Reading a nanobody interface, swap by swap

The target is a DUF4158 domain-containing protein from Actinomycetes, possibly just one domain of it, and the binder is a nanobody. None of these binders has been made or assayed, so every structure and binding effect here is a prediction.

Target sequence: MARLRSFPEIGRVELIRHFTLTDADEAFLRKFRTGRNLFGAAVQLCALPWLGYVPDDVSSAPAAAVGRLSQCLGVPMGELRDYGARSQTRTDHLREIAAYAGWRCAAGTMSSSPSRCGA

Starting nanobody: DVQLQESGGGLVQAGGSLRLSCAASGSFSSASWAGWWRQAPGKEREFVARIYSDGETDLADSVKGRFTISIDSAENTLALQMNRLKPEDTAVYYCFARAGGGYWGQGTQVTVSS

Predicted starting complex, target first:
Amino acid sequence: MARLRSFPEIGRVELIRHFTLTDADEAFLRKFRTGRNLFGAAVQLCALPWLGYVPDDVSSAPAAAVGRLSQCLGVPMGELRDYGARSQTRTDHLREIAAYAGWRCAAGTMSSSPSRCGA
Amino acid sequence: DVQLQESGGGLVQAGGSLRLSCAASGSFSSASWAGWWRQAPGKEREFVARIYSDGETDLADSVKGRFTISIDSAENTLALQMNRLKPEDTAVYYCFARAGGGYWGQGTQVTVSS
């Protein structure tokens, strides 16, 4: 149980592909009003299409990915440390992120099925 | 899109003071937060201070008690008052605003001589 899923190491290609926020991503993320919540939500949003899941310990994301988002968001790296201390908050955010990601996937592919990344 | 322009950098002796300013094409009062980061030679860019839309501020431990961040709403400028400067404060200082997206200034050099 303690090691069900964790973040793998990330290569440069995957880092750039998955940890680069689009204008649509930025518009969606505006609802997260604190630095901690914005940062944690952004990590989950980027991880979901990369891995198909999001590890429970969001703060354990690869340092390169966290550093890239920290600079993009203007949020100190240390603020991610306590994200998800309350599992309900993290789970609620992931539900919203999965719905957004499914819409983005369907709109981009004209698919009839949204992604099931969080289910 | 928000354009940010820093000013007020320069050379100052240790123990001295400087005041940095950042002008923006958008309103700082409507940003989620705005702040200052710095990057010394050979180091990663690091957080210095931020101010939220409700006026709450955060400062890095290394500058607490010496630096103050504020917004002048009438002039629409973000300011960083830096007192009791130390050689380790030497860096390029960058203005940042989270205003629907993240926006950075070009940076201003601060050099503190011993």

Residues are numbered sequentially along each chain, without an antibody numbering scheme. The nanobody sits against the target's helical residues E26, R30, L38 and Q71 to L73, and the loops beside them. From CDR1, W33 rests on target T34, G35, L38 and V75 and hydrogen-bonds to the G74 backbone. Framework W37 covers target G74 to P76, framework F47 meets P76, and framework W104 lies against Q71, bonding to its backbone. In CDR2, R50 forms a salt bridge with target E79, with the like-charged D58 nearby.

In CDR3, F96 lies on target L73 and G74, while the G100 backbone bonds to target R30. R98 pairs with target E26, leans on L38 and L73, and bonds to the C72 backbone. Each mutant is compared with the parent sequence, the best design at that point. All swaps are in the binder.

What do Y52R and D58A do in CDR2? Result: predicted binding is sharply reduced. Y52 only grazed target E79, and D58 put a negative charge near it. Adding a cation and removing an anion ought to suit a glutamate, yet the mutant has no reliable pose, and the old contacts do not explain why.

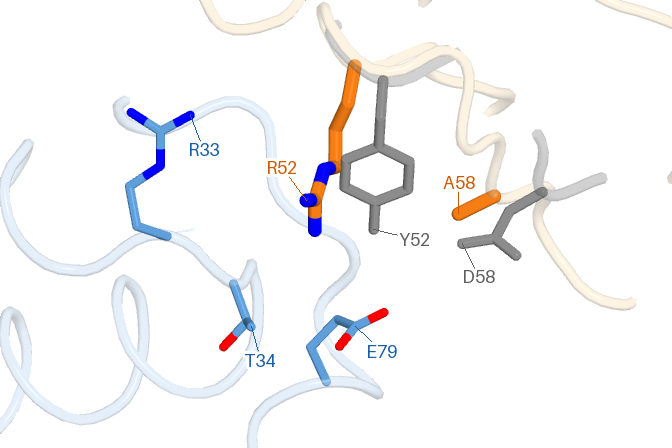
Y52R and D58A near target R33, T34 and E79, with old side chains gray, new ones orange and target residues blue. Only one of the repeated predictions is pictured each time, with dashes for its possible hydrogen bonds; a bond that most other predictions lack is treated as absent in the text.

How does CDR3 take R98W with G100S? Result: the mutant scores far below the parent sequence, and its position on the target is uncertain. Tryptophan cannot keep arginine's salt bridge to target E26, and serine may restrict the backbone that bonded to target R30. Either could contribute.

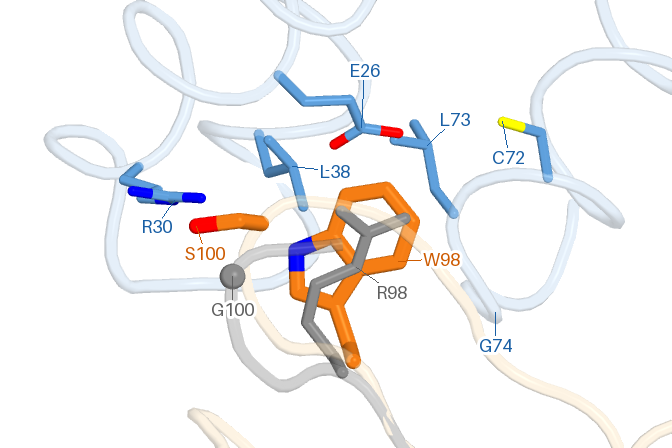
R98W and G100S with target E26, R30, L38 and L73.

What follows from R50Y and D58H in CDR2, plus F96I in CDR3? Result: they are predicted to impair binding severely. No dependable pose emerges. The charge pair between binder R50 and target E79 is forfeited, and a branched side chain replaces the flat ring on target L73 and G74. Relieving the repulsion from D58 evidently does not compensate.

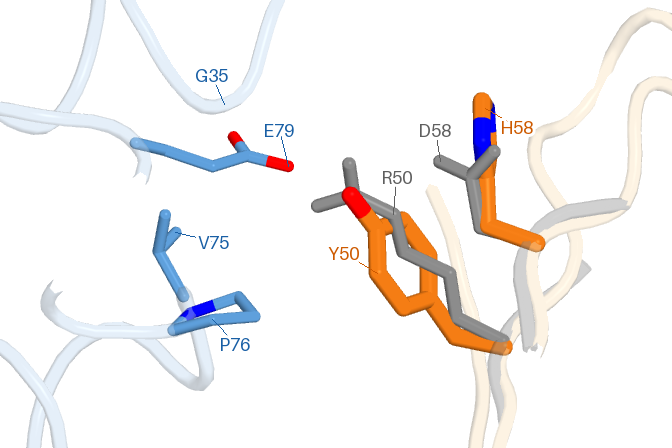
R50Y and D58H beside target V75, P76 and E79.

Suppose CDR3 receives F96V and G100L instead? Result: predicted binding drops steeply, with no settled placement. Valine may be too short to cover target L73 and G74 as phenylalanine does, while leucine adds greasy bulk where the binder's backbone met the charged target R30.

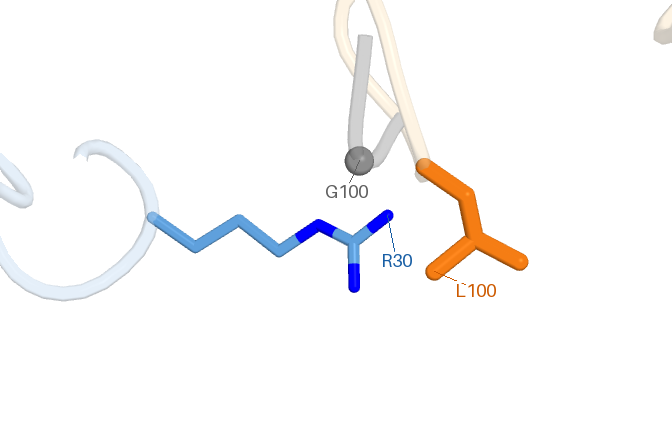
G100L next to target R30.

What about W33M in CDR1, with F96W and G101Y in CDR3? Result: this mutant ranks well below the parent sequence and cannot be docked with confidence. Methionine lacks the indole that bonded to the target's G74 backbone. Meanwhile, position 96 grows against that same loop, and a large ring replaces a glycine that just brushed target E26. Crowding is plausible but unproven.

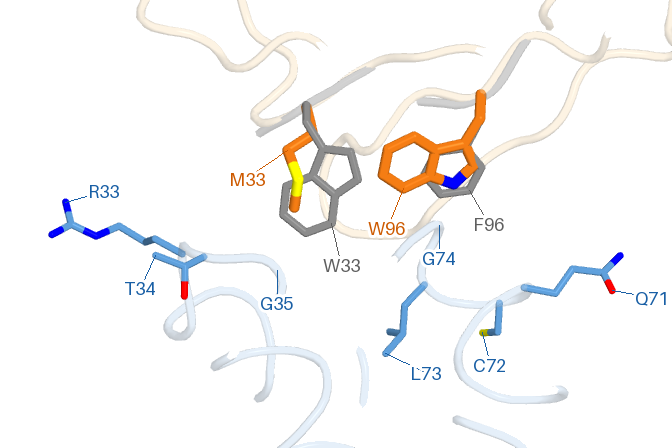
W33M and F96W among target T34, G35, L73 and G74.

Where do W33S in CDR1 and R98K and G102W in CDR3 lead? Result: predicted binding is greatly reduced, and the pose is unresolved. Serine gives up the broad surface that covered target L38 and V75. Lysine keeps the charge facing target E26 but offers fewer hydrogen bonds than arginine, and tryptophan may not fit where G102 skimmed target E26 and C72.

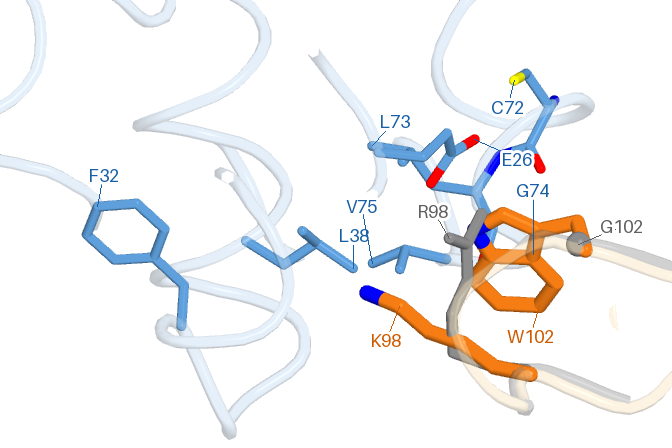
G102W and R98K around target E26, L38, C72 and L73.

How do Y52E in CDR2 and A99Y in CDR3 fare? Result: predicted binding is improved, and both swaps enter the parent sequence. The contacts do not account for it. E52 brings a like charge near target E79, which tyrosine hardly touched, and position 99 has no lasting contact before or after. Binder W37 even loses its contact with target P76.

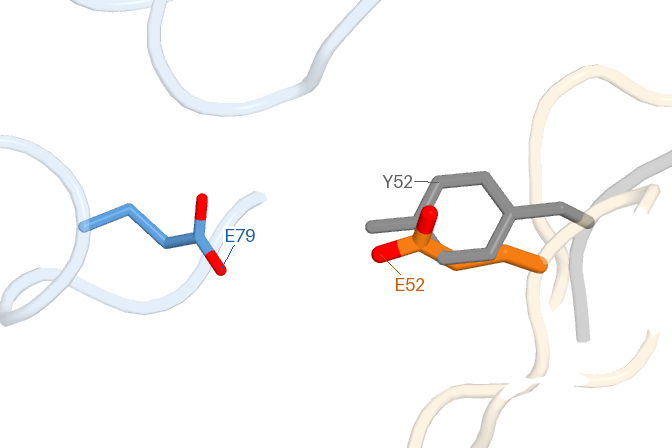
Y52E beside target E79.

What happens with F96Y and R98I in CDR3? Result: the pair scores far below the new parent sequence, with no trustworthy pose. Tyrosine adds a hydroxyl to the ring on target L73 and G74, where a polar group may lack a partner. Isoleucine is hydrophobic enough for target L38 and L73, but is short and cannot bond to target E26.

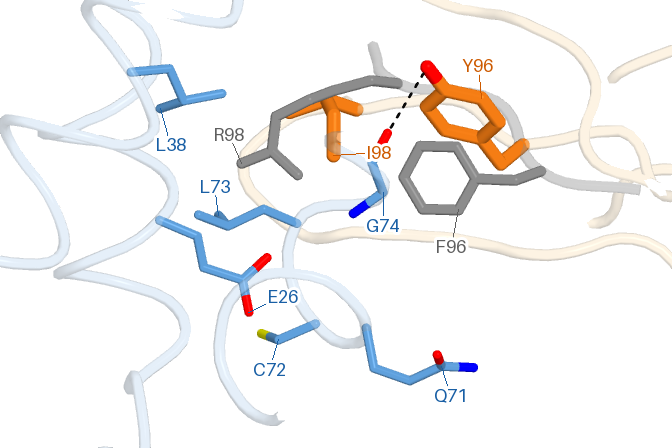
F96Y and R98I with target E26, L38, L73 and G74.

And S32L and W33F in CDR1, joined by G100D in CDR3? Result: the swaps are predicted to improve binding, and all three are kept. S32 had no stable contact, whereas L32 lies against target R33, whose long side chain offers some nonpolar surface. F33 gives up target T34, G35 and the hydrogen bond, but packs against L38, G74 and V75, so that bond appears dispensable.

Like the glycine before it, D100 only brushes the target, now at A27 as well as E26 and R30. Binder W37 regains target P76. Better packing may explain the gain, though no swap is isolated.

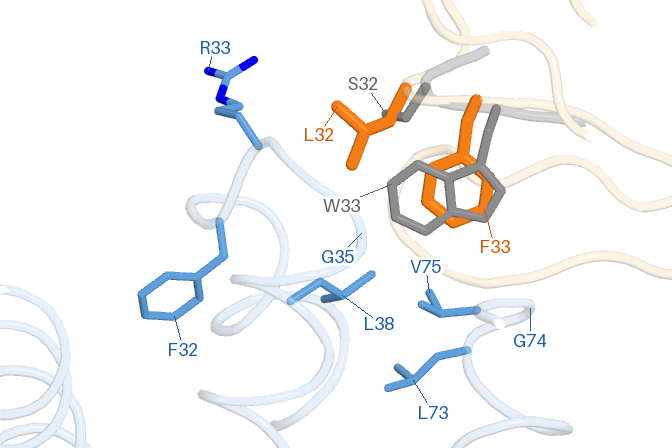
W33F and S32L among target R33, L38, G74 and V75.

What comes of F28I in CDR1, D58Y in CDR2 and R98Y in CDR3? Result: the mutant scores above the parent sequence and takes its place. Y98 trades the salt bridge for a hydrogen bond to the target's E26 backbone, packing against that residue as well as L38 and L73. Y58 removes a negative charge near target E79 and lightly touches it and R36. Position 28 makes no persistent contact either way.

Elsewhere, binder L32 gains target R30, binder E52 gains target T34, and binder F33 exchanges target G74 for G35. A ring with a polar tip plausibly suits this partly hydrophobic site, but the three swaps share the credit.

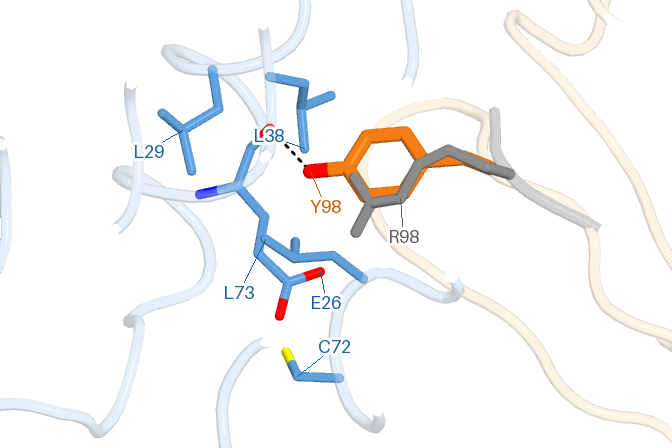
R98Y with target E26, L29, L38 and L73.

What is the effect of F96L and Y99F in CDR3? Result: predicted binding is heavily reduced, and no clear pose remains. In the parent sequence, Y99 now bonds to target R30 through its backbone, which phenylalanine could also do. Suspicion therefore leans toward the loss of the flat ring on target L73 and G74, without proof.

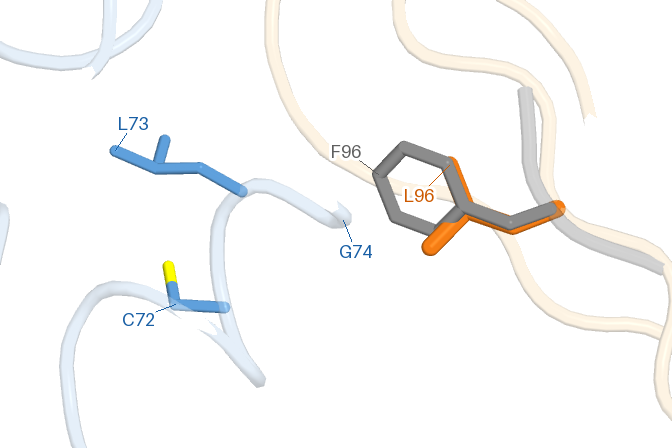
F96L beside target C72, L73 and G74.

How about F96M with G102S, also in CDR3? Result: the mutant falls far below the parent sequence. The nanobody adopts a different pose. F96 lay on target L73 and G74, but M96 meets target Y53. The G102 backbone bonded to target E26, but S102 bonds to target D56 through both backbone and side chain. These new contacts apparently do not replace the original site.

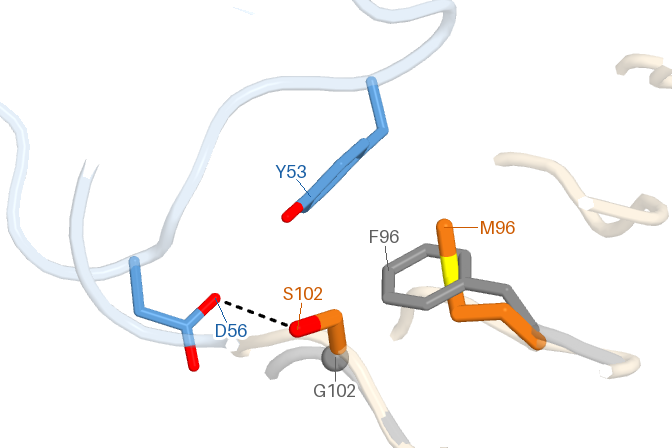
G102S and F96M with target Y53 and D56.

What if CDR3 takes Y98R, Y99R and G101A? Result: this set is predicted to impair binding strongly. R98 recovers its starting contacts, including the salt bridge to target E26. However, R99 loses the backbone bond to target R30 and scarcely touches it, while A101 grazes target E26 as glycine did.

Binder D100 and G102 lose their backbone bonds to target A27 and E26, and binder L32 leaves target R30. New packing of binder F33 on target G74 and binder D100 on target R30 does not compensate. The loop's backbone bonds may be worth more than a salt bridge.

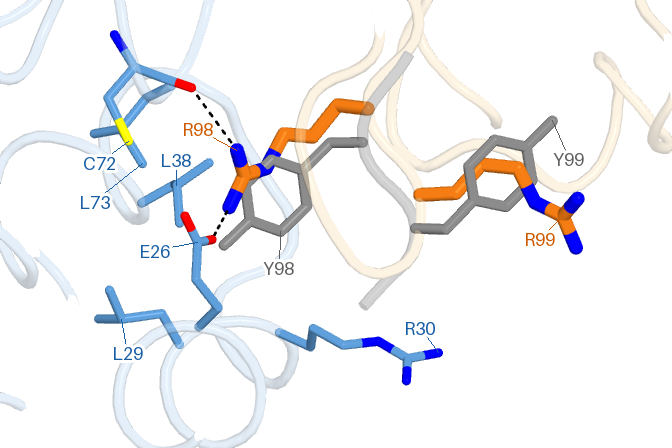
Y98R and Y99R near target E26, R30, L38 and L73.

What do Y98H and G102T bring to the same loop? Result: predicted binding is much reduced, leaving the placement in doubt. Histidine is shorter and more polar than tyrosine, so it may not cover target L38 and L73 while reaching the E26 backbone. Branched threonine could also disturb the backbone shape that let G102 bond to target E26.

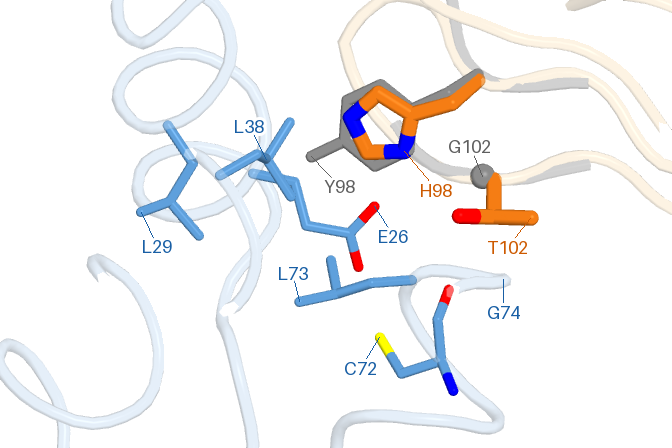
Y98H and G102T with target E26, L38 and L73.

How does Y58F in CDR2 combine with Y98K and D100N in CDR3? Result: they score far below the parent sequence and yield no convincing pose. Y58 made only glancing contact with target R36 and E79, and asparagine could in principle keep D100's backbone bond to target A27. Losing the ring and hydroxyl of Y98 is a likely cause, though the lost charge at position 100 may matter too.

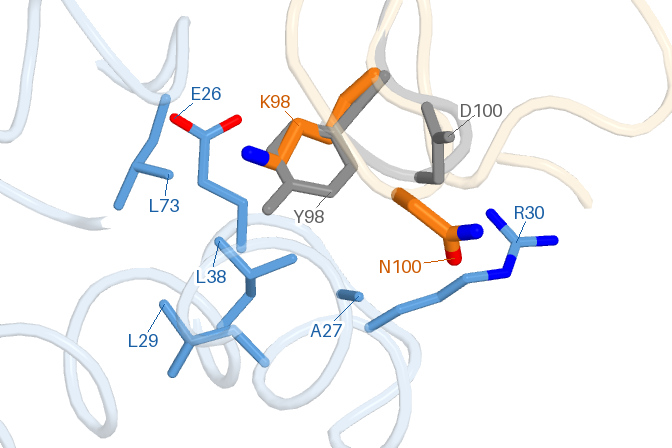
Y98K and D100N around target E26, A27, R30 and L38.

What of R50K in CDR2, with F96L and Y98F in CDR3? Result: predicted binding is drastically reduced, without a firm pose. Each swap looks conservative, yet lysine alters the geometry of the pairing with target E79, leucine removes the ring on target L73 and G74, and phenylalanine lacks the hydroxyl that presumably bonds to the target's E26 backbone.

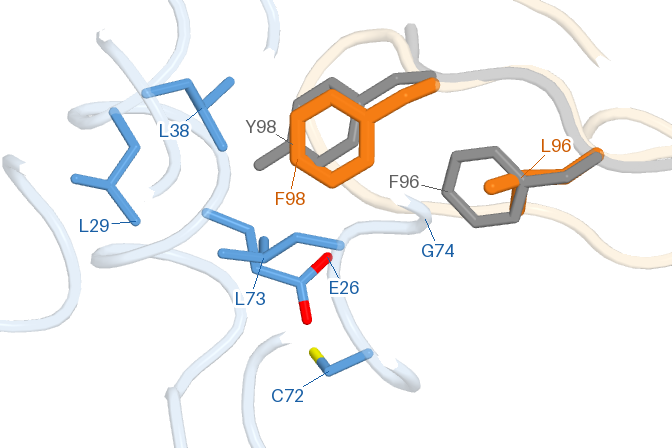
Y98F and F96L with target E26, L38, L73 and G74.

The best design overall carries F28I, S32L, W33F, Y52E, D58Y, R98Y, A99Y and G100D. It scores far above the start, and its interface is predicted with confidence.

Final nanobody: DVQLQESGGGLVQAGGSLRLSCAASGSISSALFAGWWRQAPGKEREFVARIESDGETYLADSVKGRFTISIDSAENTLALQMNRLKPEDTAVYYCFAYYDGGYWGQGTQVTVSS

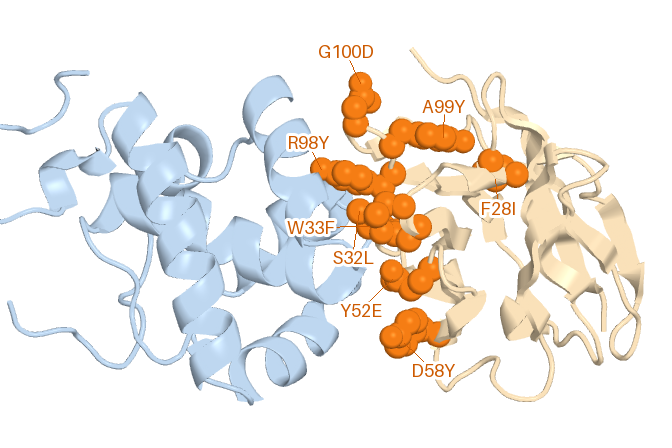
The whole final complex, with the target pale blue, the binder pale orange and side chains that differ from the start as orange spheres.

So what does this target want? The predictions favor aromatic cover for its L73 to P76 stretch, supplied by binder F33, W37, F47 and F96, with binder W104 bonding to the target's Q71 backbone. They favor tyrosine at binder position 98, spanning target E26, L38 and L73, and a CDR3 whose backbone bonds at Y99, D100 and G102 reach target R30, A27 and E26. Around these, the preferred design sets binder L32 against target R30 and R33, binder R50 against target E79, and binder E52 against target T34 and the G35 backbone.

The predictions argue against replacing binder F96, R50, G101 or G102, since every mutant that does so scores far lower, although each carries other swaps too. They also discourage judging by charge alone: one improved mutant adds a like charge, and another gives up a salt bridge.